The target was the FeoA domain protein from Symmachiella.

Target sequence: MIPLQLLNAGETADIAMIGGETSLVTRLNEMGFREGEVVHMVRSGEPCIVAVGNHRLTFRGNETAHIFVNLLSHPPHPSATVTGARED

Starting nanobody, numbered sequentially along the chain: QVQLVESGGGLAKPGGSLRLSCVATGTIFRILLMGWYRQAPGKDRELVAEIFINGTTNYADSVKGRFTISRDDAKNAVYLQMSDLKSEDTAVYYCNIWEEIYRGGRPTPEQYWGQGTRVTVSS

Predicted structure:
Amino acid sequence: MIPLQLLNAGETADIAMIGGETSLVTRLNEMGFREGEVVHMVRSGEPCIVAVGNHRLTFRGNETAHIFVNLLSHPPHPSATVTGARED
Amino acid sequence: QVQLVESGGGLAKPGGSLRLSCVATGTIFRILLMGWYRQAPGKDRELVAEIFINGTTNYADSVKGRFTISRDDAKNAVYLQMSDLKSEDTAVYYCNIWEEIYRGGRPTPEQYWGQGTRVTVSS
């Protein structure tokens, strides 16, 4: 799992969690950014452009949303592997 | 039970420097993101700087070129070197981290905040 901003251009991932102020989280949900949704990194960097469905959203570094994702596409597609020094 | 211990705040003159430190204590496996936020009286809390697990940094426009964030993963620490301080930098500064933990075998991000350290810039 990684912060959304660490996706490279062309990668896809699923949203694991969205944190931040309730109003900001609600706005992101309305644009299709929800847990379990697939996102695509269109342009990495500052700002970055991310796509979900038919929406494109620009993220800049001064925004307070924290979006965590699980990478889905990387050549070859990585299998999720749990390697934990800490578990619940 | 991760706990954040902040230090390095205090009084500075305009143009001066301060270095903030934050050390995360407890059993820690993977810190995805570390950062500093600030809140001035009567204002909303705002991001100052953050540093990702891969070393990529992000700064608020108001501090670019003046502040430098760094992390020391051996110590589970994040630092903010503040230079060319201005009166508008007066605020309580909060350390923040996101740790990857496992709940029922699933990776889950967990957020932790420090209690804040006050920085006052005045002549």
């Amino acid at each position: 799992m990684i912060p959304l901003q660490l996706l490279n251009a062309g990668e896809t991932a699923d949203i694991a969690m969205i944190g931040g102020e309730t109003s900001l989280v609600t706005r992101l949900n309305e644009m299709g950014f929800r847990e379990g949704e697939v996102v695509h990194m269109v342009r990495s960097g500052e700002p970055c452009i991310v796509a979900v469905g038919n929406h494109r959203l620009t993220f800049r570094g001064n925004e307070t949303a924290h979006i965590f994702v699980n990478l889905l596409s990387h050549p070859p597609h990585p299998s999720a592997t749990v390697t934990g020094a800490r578990e619940d | 039970q991760v706990q954040l211990v902040e230090s390095g705040g205090g009084l500075a003159k305009p143009g001066g420097s301060l270095r903030l430190s934050c050390v995360a204590t407890g059993t820690i496996f993977r810190i995805l993101l570390m950062g500093w936020y600030r809140q001035a009286p009567g204002k909303d809390r705002e991001l100052v700087a953050e540093i990702f697990i891969n070393g990529t940094t992000n700064y608020a426009d108001s501090v670019k070129g003046r502040f430098t964030i760094s992390r020391d993963d051996a110590k589970n620490a994040v630092y903010l070197q503040m230079s060319d301080l201005k009166s508008e930098d007066t605020a309580v500064y909060y350390c923040n981290i996101w740790e990857e933990i496992y709940r029922g075998g699933r990776p889950t991000p967990e957020q932790y905040w420090g209690q804040g350290t006050r920085v006052t810039v005045s002549s």

Every structure and ranking here came from a computer prediction of the interface, not from a measurement.

The first mutant, Y102H in the binder's CDR3, ranked about level with the starting design, which stayed on as the incumbent. Tyr102 had rested against the target's Val82 and Glu87 and shared a backbone hydrogen bond with Asp88. Histidine made no lasting contact, but the pose shifted and the binder's Glu50 gained a hydrogen bond to the target's His66, perhaps offsetting the loss.

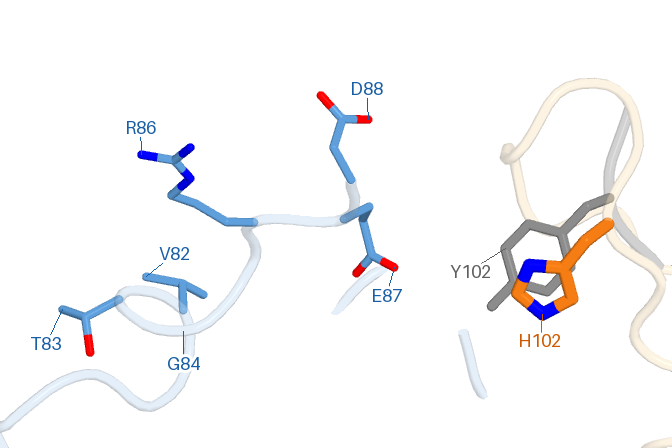
Y102H is shown with the old side chain in gray, the new one in orange and target residues, including Val82, Glu87 and Asp88, in blue. These views use one predicted model apiece and draw its polar contacts as dashes; the text goes by what most predictions agree on, which may be fewer bonds.

E50D, in CDR2, ranked worse and was dropped. Glu50 had only grazed the target's His66, yet with aspartate the binder could not be placed with confidence. The swap kept the charge and shortened the side chain by one carbon, so reach was probably what mattered.

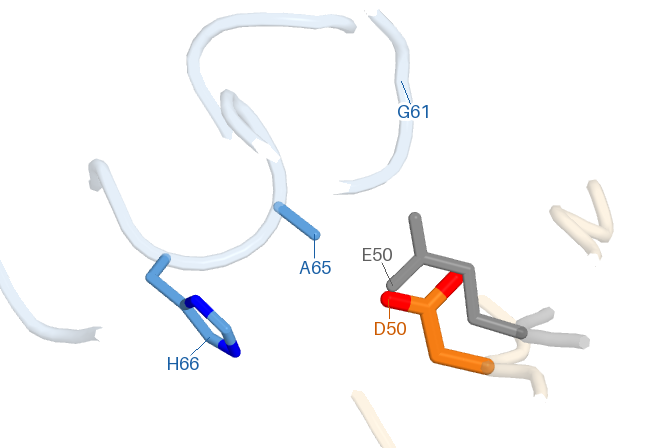
E50D is shown with the target's Gly61, Ala65 and His66.

With L33I, in CDR1, the design ranked far better and became the incumbent. Leu33 had just brushed the target's His66, whereas isoleucine settled against Pro3 and Phe68. The pose shifted, and the binder's Glu50 picked up a hydrogen bond to His66. The two side chains are the same size, so branching closer to the backbone seemed to give a better fit to this nonpolar patch.

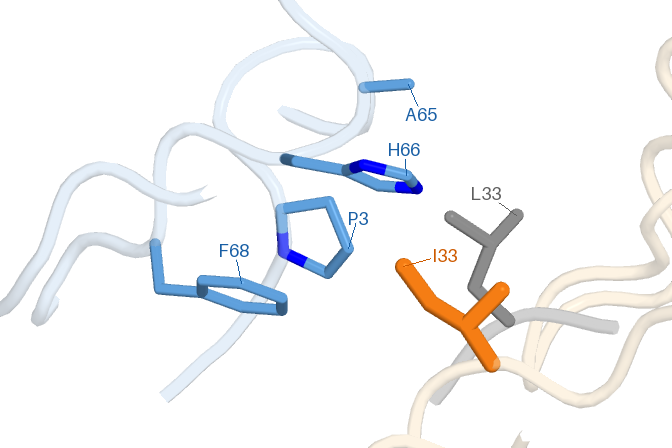
L33I appears beside the target's Pro3, His66 and Phe68.

The CDR3 swap P109F ranked far worse than that new incumbent. Pro109 had nestled against the target's Met1, Met17 and Phe68, and phenylalanine left no reliable pose. Those neighbors are all hydrophobic, so the likely trouble was a ring too large for the space among them.

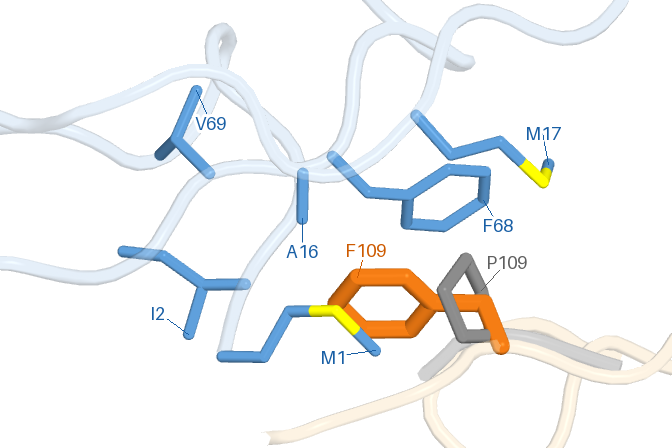
P109F is laid onto the earlier design's pose, near the target's Met1, Met17 and Phe68.

F52I, in CDR2, ranked better and joined L33I in the incumbent. Phe52 had been lying against the target's Gln5, Leu6 and Ala65. Isoleucine kept Leu6, gave up the other two and reached Pro3. A smaller aliphatic side chain apparently suited the surface formed by Pro3 and Leu6 better than a flat ring did.

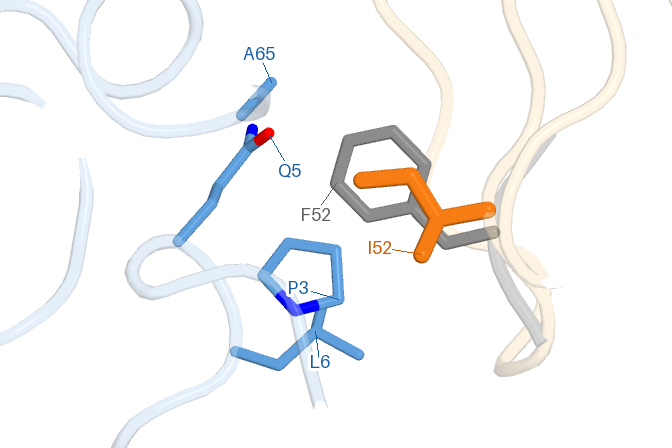
F52I is drawn with the target's Pro3, Gln5, Leu6 and Ala65.

Further along CDR2, the T56K mutant ranked far worse. Thr56 had made only glancing contact with the target's Gln5 and Leu6, while lysine leaned on Gln5 and formed a hydrogen bond to it. The contacts did not explain the drop: an added hydrogen bond was no guarantee of a better design.

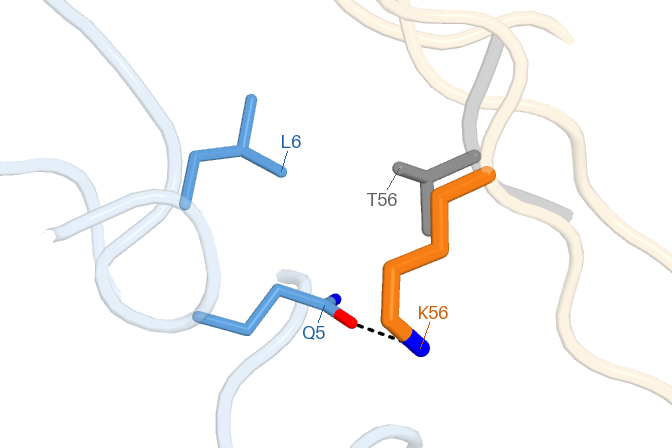
T56K is shown next to the target's Gln5 and Leu6.

Shortening an acidic side chain in CDR3, with E100D, gave a far worse ranking. Glu100 had lain against the target's Met1 and hydrogen-bonded to its backbone. Aspartate hardly reached Met1, and the bond was gone. As at position 50, the acidic group seemed to need the full length of glutamate.

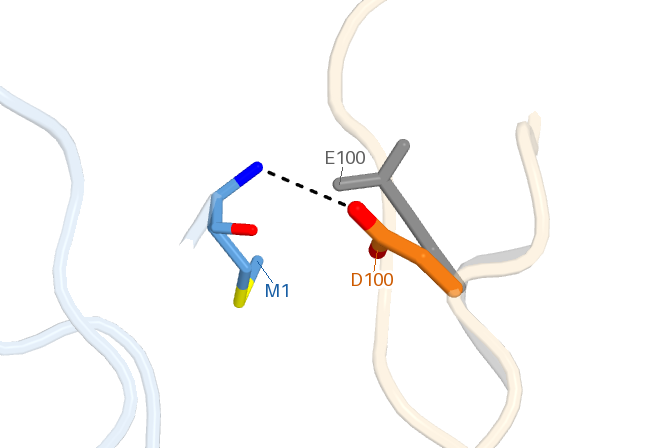
E100D appears with the target's Met1.

L32K, in CDR1, ranked far worse too. Leu32 had sat against the target's Phe68, and the lysine mutant had no dependable placement. Presumably it was costly to bring a charged group, which prefers to stay in water, into a nonpolar contact.

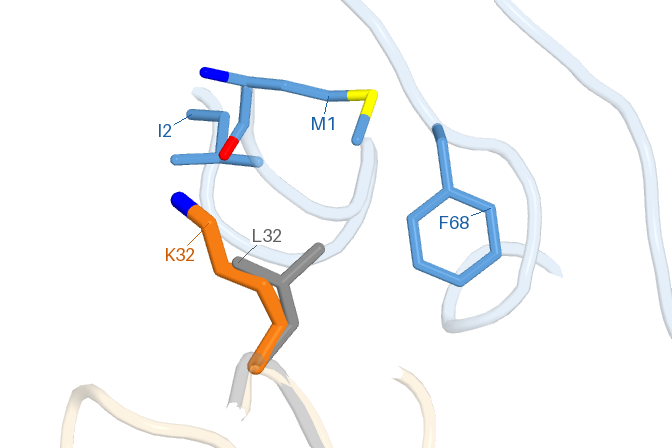
L32K is overlaid on the earlier design's pose, with the target's Met1, Ile2 and Phe68.

One residue along, I33T ranked far below the incumbent. Ile33 had spanned the target's Pro3 and Phe68, and with threonine the pose became uncertain. Threonine branches at the same carbon but is smaller and carries a hydroxyl, which suggested that branching was of little use without enough nonpolar bulk.

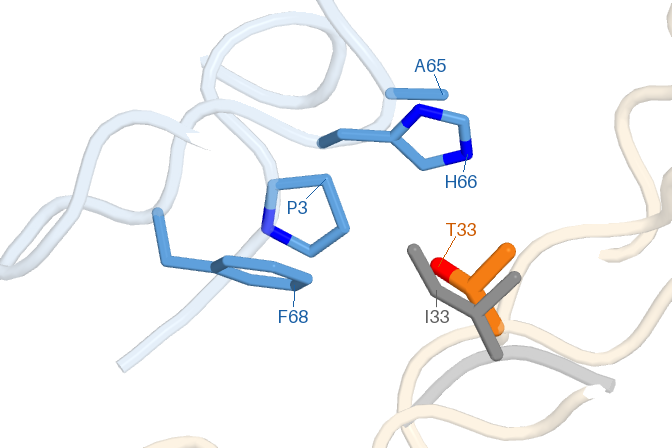
I33T is drawn near the target's Pro3, His66 and Phe68.

Serine at the same position, I33S, also ranked far worse, so isoleucine stayed. Once more, removing the side chain that covered the target's Pro3 and Phe68 left no trustworthy pose. Taken together, the variants at position 33 pointed to a need for both the greasiness and the particular shape of isoleucine.

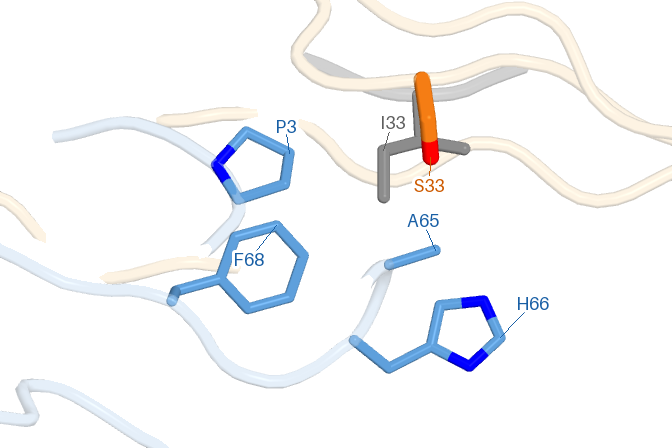
I33S is shown with the target's Pro3, Ala65, His66 and Phe68.

The R30L mutant, in CDR1, came out far worse in the ranking. Arg30 had only skimmed the target's Met1, and leucine held no consistent contact. So small a change in contacts could not account for so large a loss, although arginine's charge or polarity may have mattered.

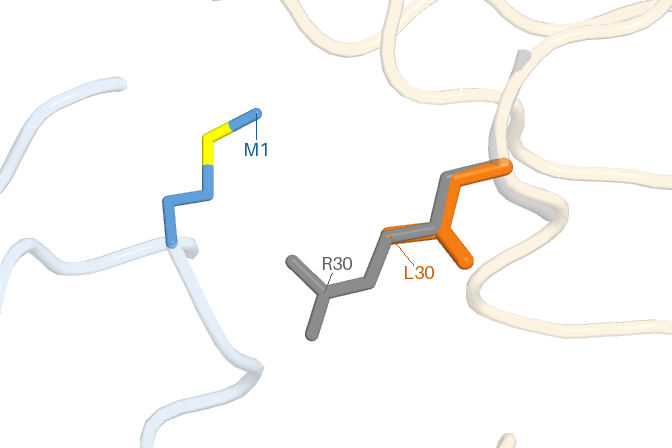
R30L appears alongside the target's Met1.

N54D, in CDR2, left the ranking essentially unchanged, and the incumbent kept its asparagine. Both side chains rested on the target's Leu6. They are nearly identical in size and shape, and the position appeared to tolerate the added negative charge.

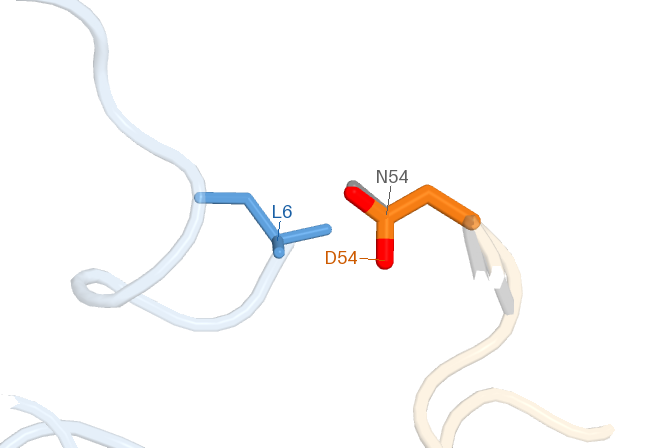
N54D is shown by the target's Leu6, with the old binder laid onto the new pose.

Back in CDR1, R30N ranked worse. Arginine's faint contact with the target's Met1 disappeared, and asparagine found no regular partner. The penalty was smaller than with leucine, which hinted that a polar residue replaced arginine in part, though the contacts did not distinguish the two mutants.

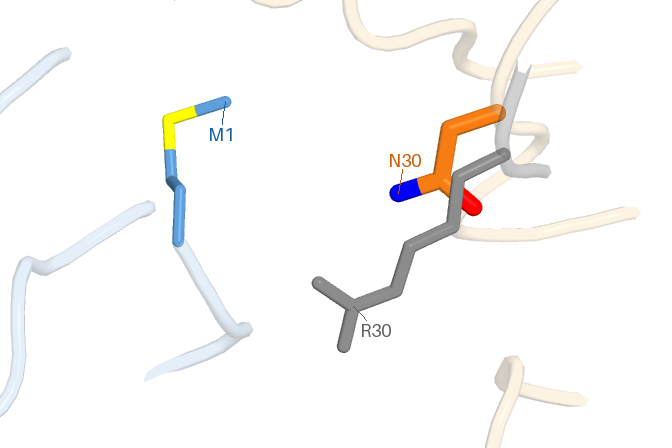
R30N is drawn with the target's Met1.

The CDR2 swap N54L ranked far worse. Leucine might have seemed a natural partner for the target's Leu6, but it lost the contact that asparagine had made there. A new hydrogen bond from the binder's Arg30 to the backbone of the target's Met1 did not make up for it. Since aspartate had been tolerated, the loop may have needed a small polar residue, of the kind often found in tight turns.

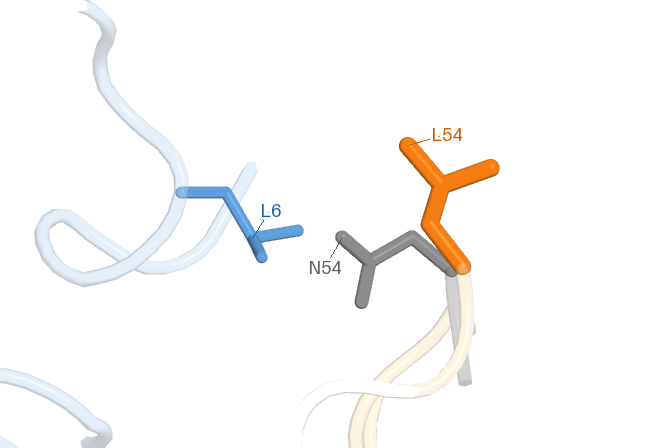
N54L appears with the target's Leu6.

I52L, also in CDR2, ranked better and took over as the incumbent. Leucine kept isoleucine's contacts with the target's Pro3 and Leu6 and recovered the one with Gln5. Moving the branch one carbon outward probably let it cover more of this surface. Position 33 had preferred the opposite exchange, so the choice between these two isomers depended on the site.

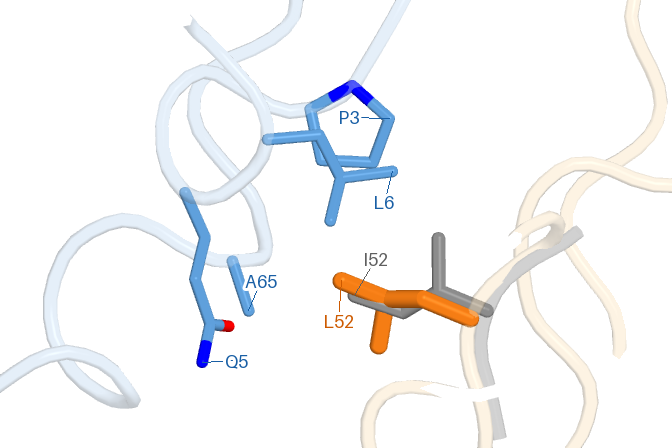
I52L is shown among the target's Pro3, Gln5, Leu6 and Ala65.

R30L, now made on the Leu52 background, again ranked far worse. Arg30 had lightly touched the target's Met1 and Ile2, while leucine made no persistent contact and the pose moved. The repeat suggested that arginine contributed more than its sparse contacts showed, possibly by helping to position CDR1.

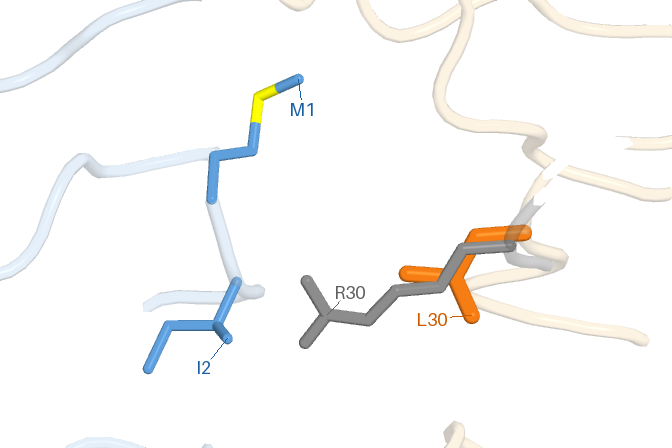
R30L is drawn with the target's Met1 and Ile2.

In CDR3, P109I ranked on a par with the incumbent and was not carried forward. Isoleucine met the same target residues as proline: Met1, Met17 and Phe68. Elsewhere, the binder's Trp98 replaced Glu50 in packing against the target's His66, and its Pro107 replaced Glu100 against Met1. Set beside the phenylalanine result, this implied room for a compact nonpolar side chain, with no strict need for proline.

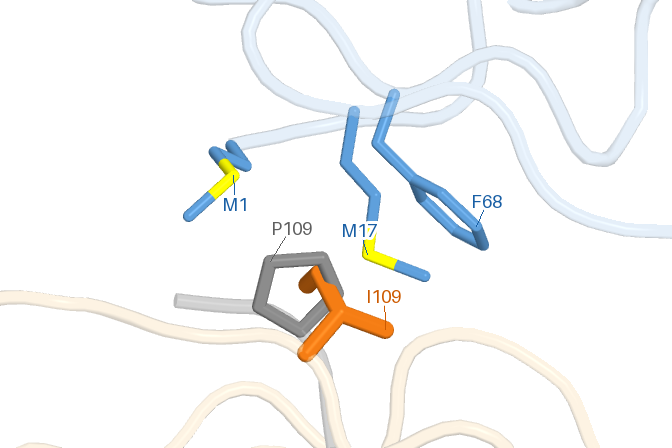
P109I appears beside the target's Met1, Met17 and Phe68.

Y102E, in the same loop, ranked worse. In this incumbent Tyr102 only brushed the target's Arg86, and glutamate formed no stable contact despite its opposite charge. Histidine had been tolerated here in the starting design, so the negative charge may have been unwelcome near the target's Glu87 and Asp88, but the contacts did not establish that.

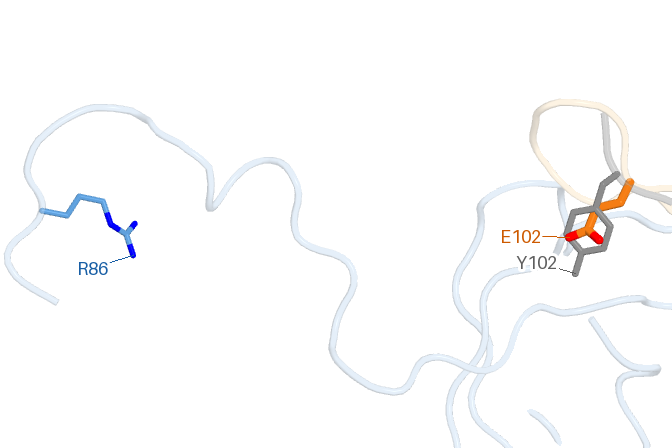
Y102E is shown with the target's Arg86.

F29S, in CDR1, made no real difference to the ranking, and the incumbent stood. Neither phenylalanine nor serine kept in touch with the target, which probably explained why so large a change in chemistry mattered so little.

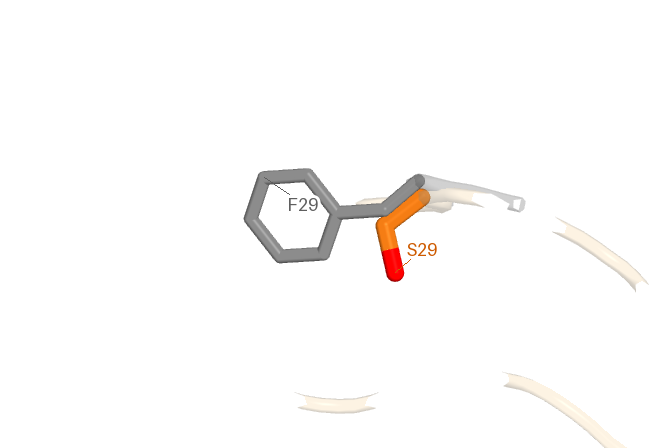
F29S is shown with no target residue close enough to be drawn.

The best design overall therefore differed from the start by two swaps, L33I and F52L, the second reached by way of isoleucine. It ranked far better than the starting nanobody, and its interface was predicted with confidence.

Final sequence: QVQLVESGGGLAKPGGSLRLSCVATGTIFRILIMGWYRQAPGKDRELVAEILINGTTNYADSVKGRFTISRDDAKNAVYLQMSDLKSEDTAVYYCNIWEEIYRGGRPTPEQYWGQGTRVTVSS

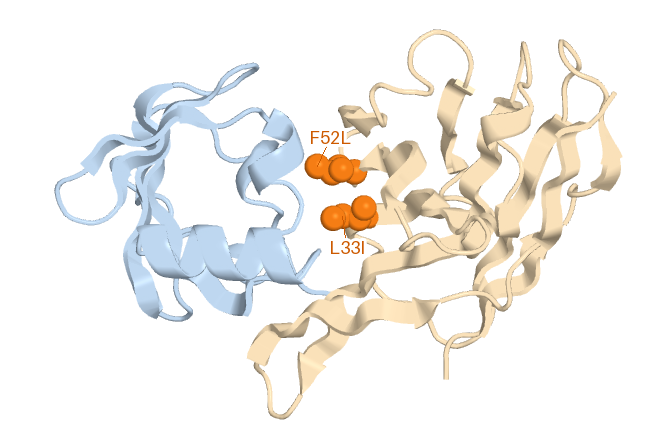
The whole final complex is shown with the target in pale blue, the binder in pale orange and the changed side chains, Ile33 and Leu52, as orange spheres.

What the predictions favored against this target was a closely fitted nonpolar core. On the binder, that meant isoleucine at 33 against the target's Pro3 and Phe68, and leucine at 52 across Pro3, Gln5 and Leu6. It also meant leucine at 32 against the target's Met1 and Phe68, and proline or isoleucine at 109 among Met1, Met17 and Phe68. The binder's Trp98 covered the target's Met17, Gly19 and Phe68, although no swap tested it.

Around that core, the predictions favored polar side chains of suitable length: glutamate at 50 to reach the target's His66, glutamate at 100 to reach the backbone of Met1, and asparagine or aspartate at 54 beside Leu6. They also preferred keeping the binder's Arg30 and Thr56, light as their contacts were. The changes to avoid were shorter acids at 50 or 100, small polar residues at 33, lysine at 32 or 56, leucine at 54, glutamate at 102 and a bulky ring at 109. The predicted gains came from refining the shape of side chains that were already hydrophobic.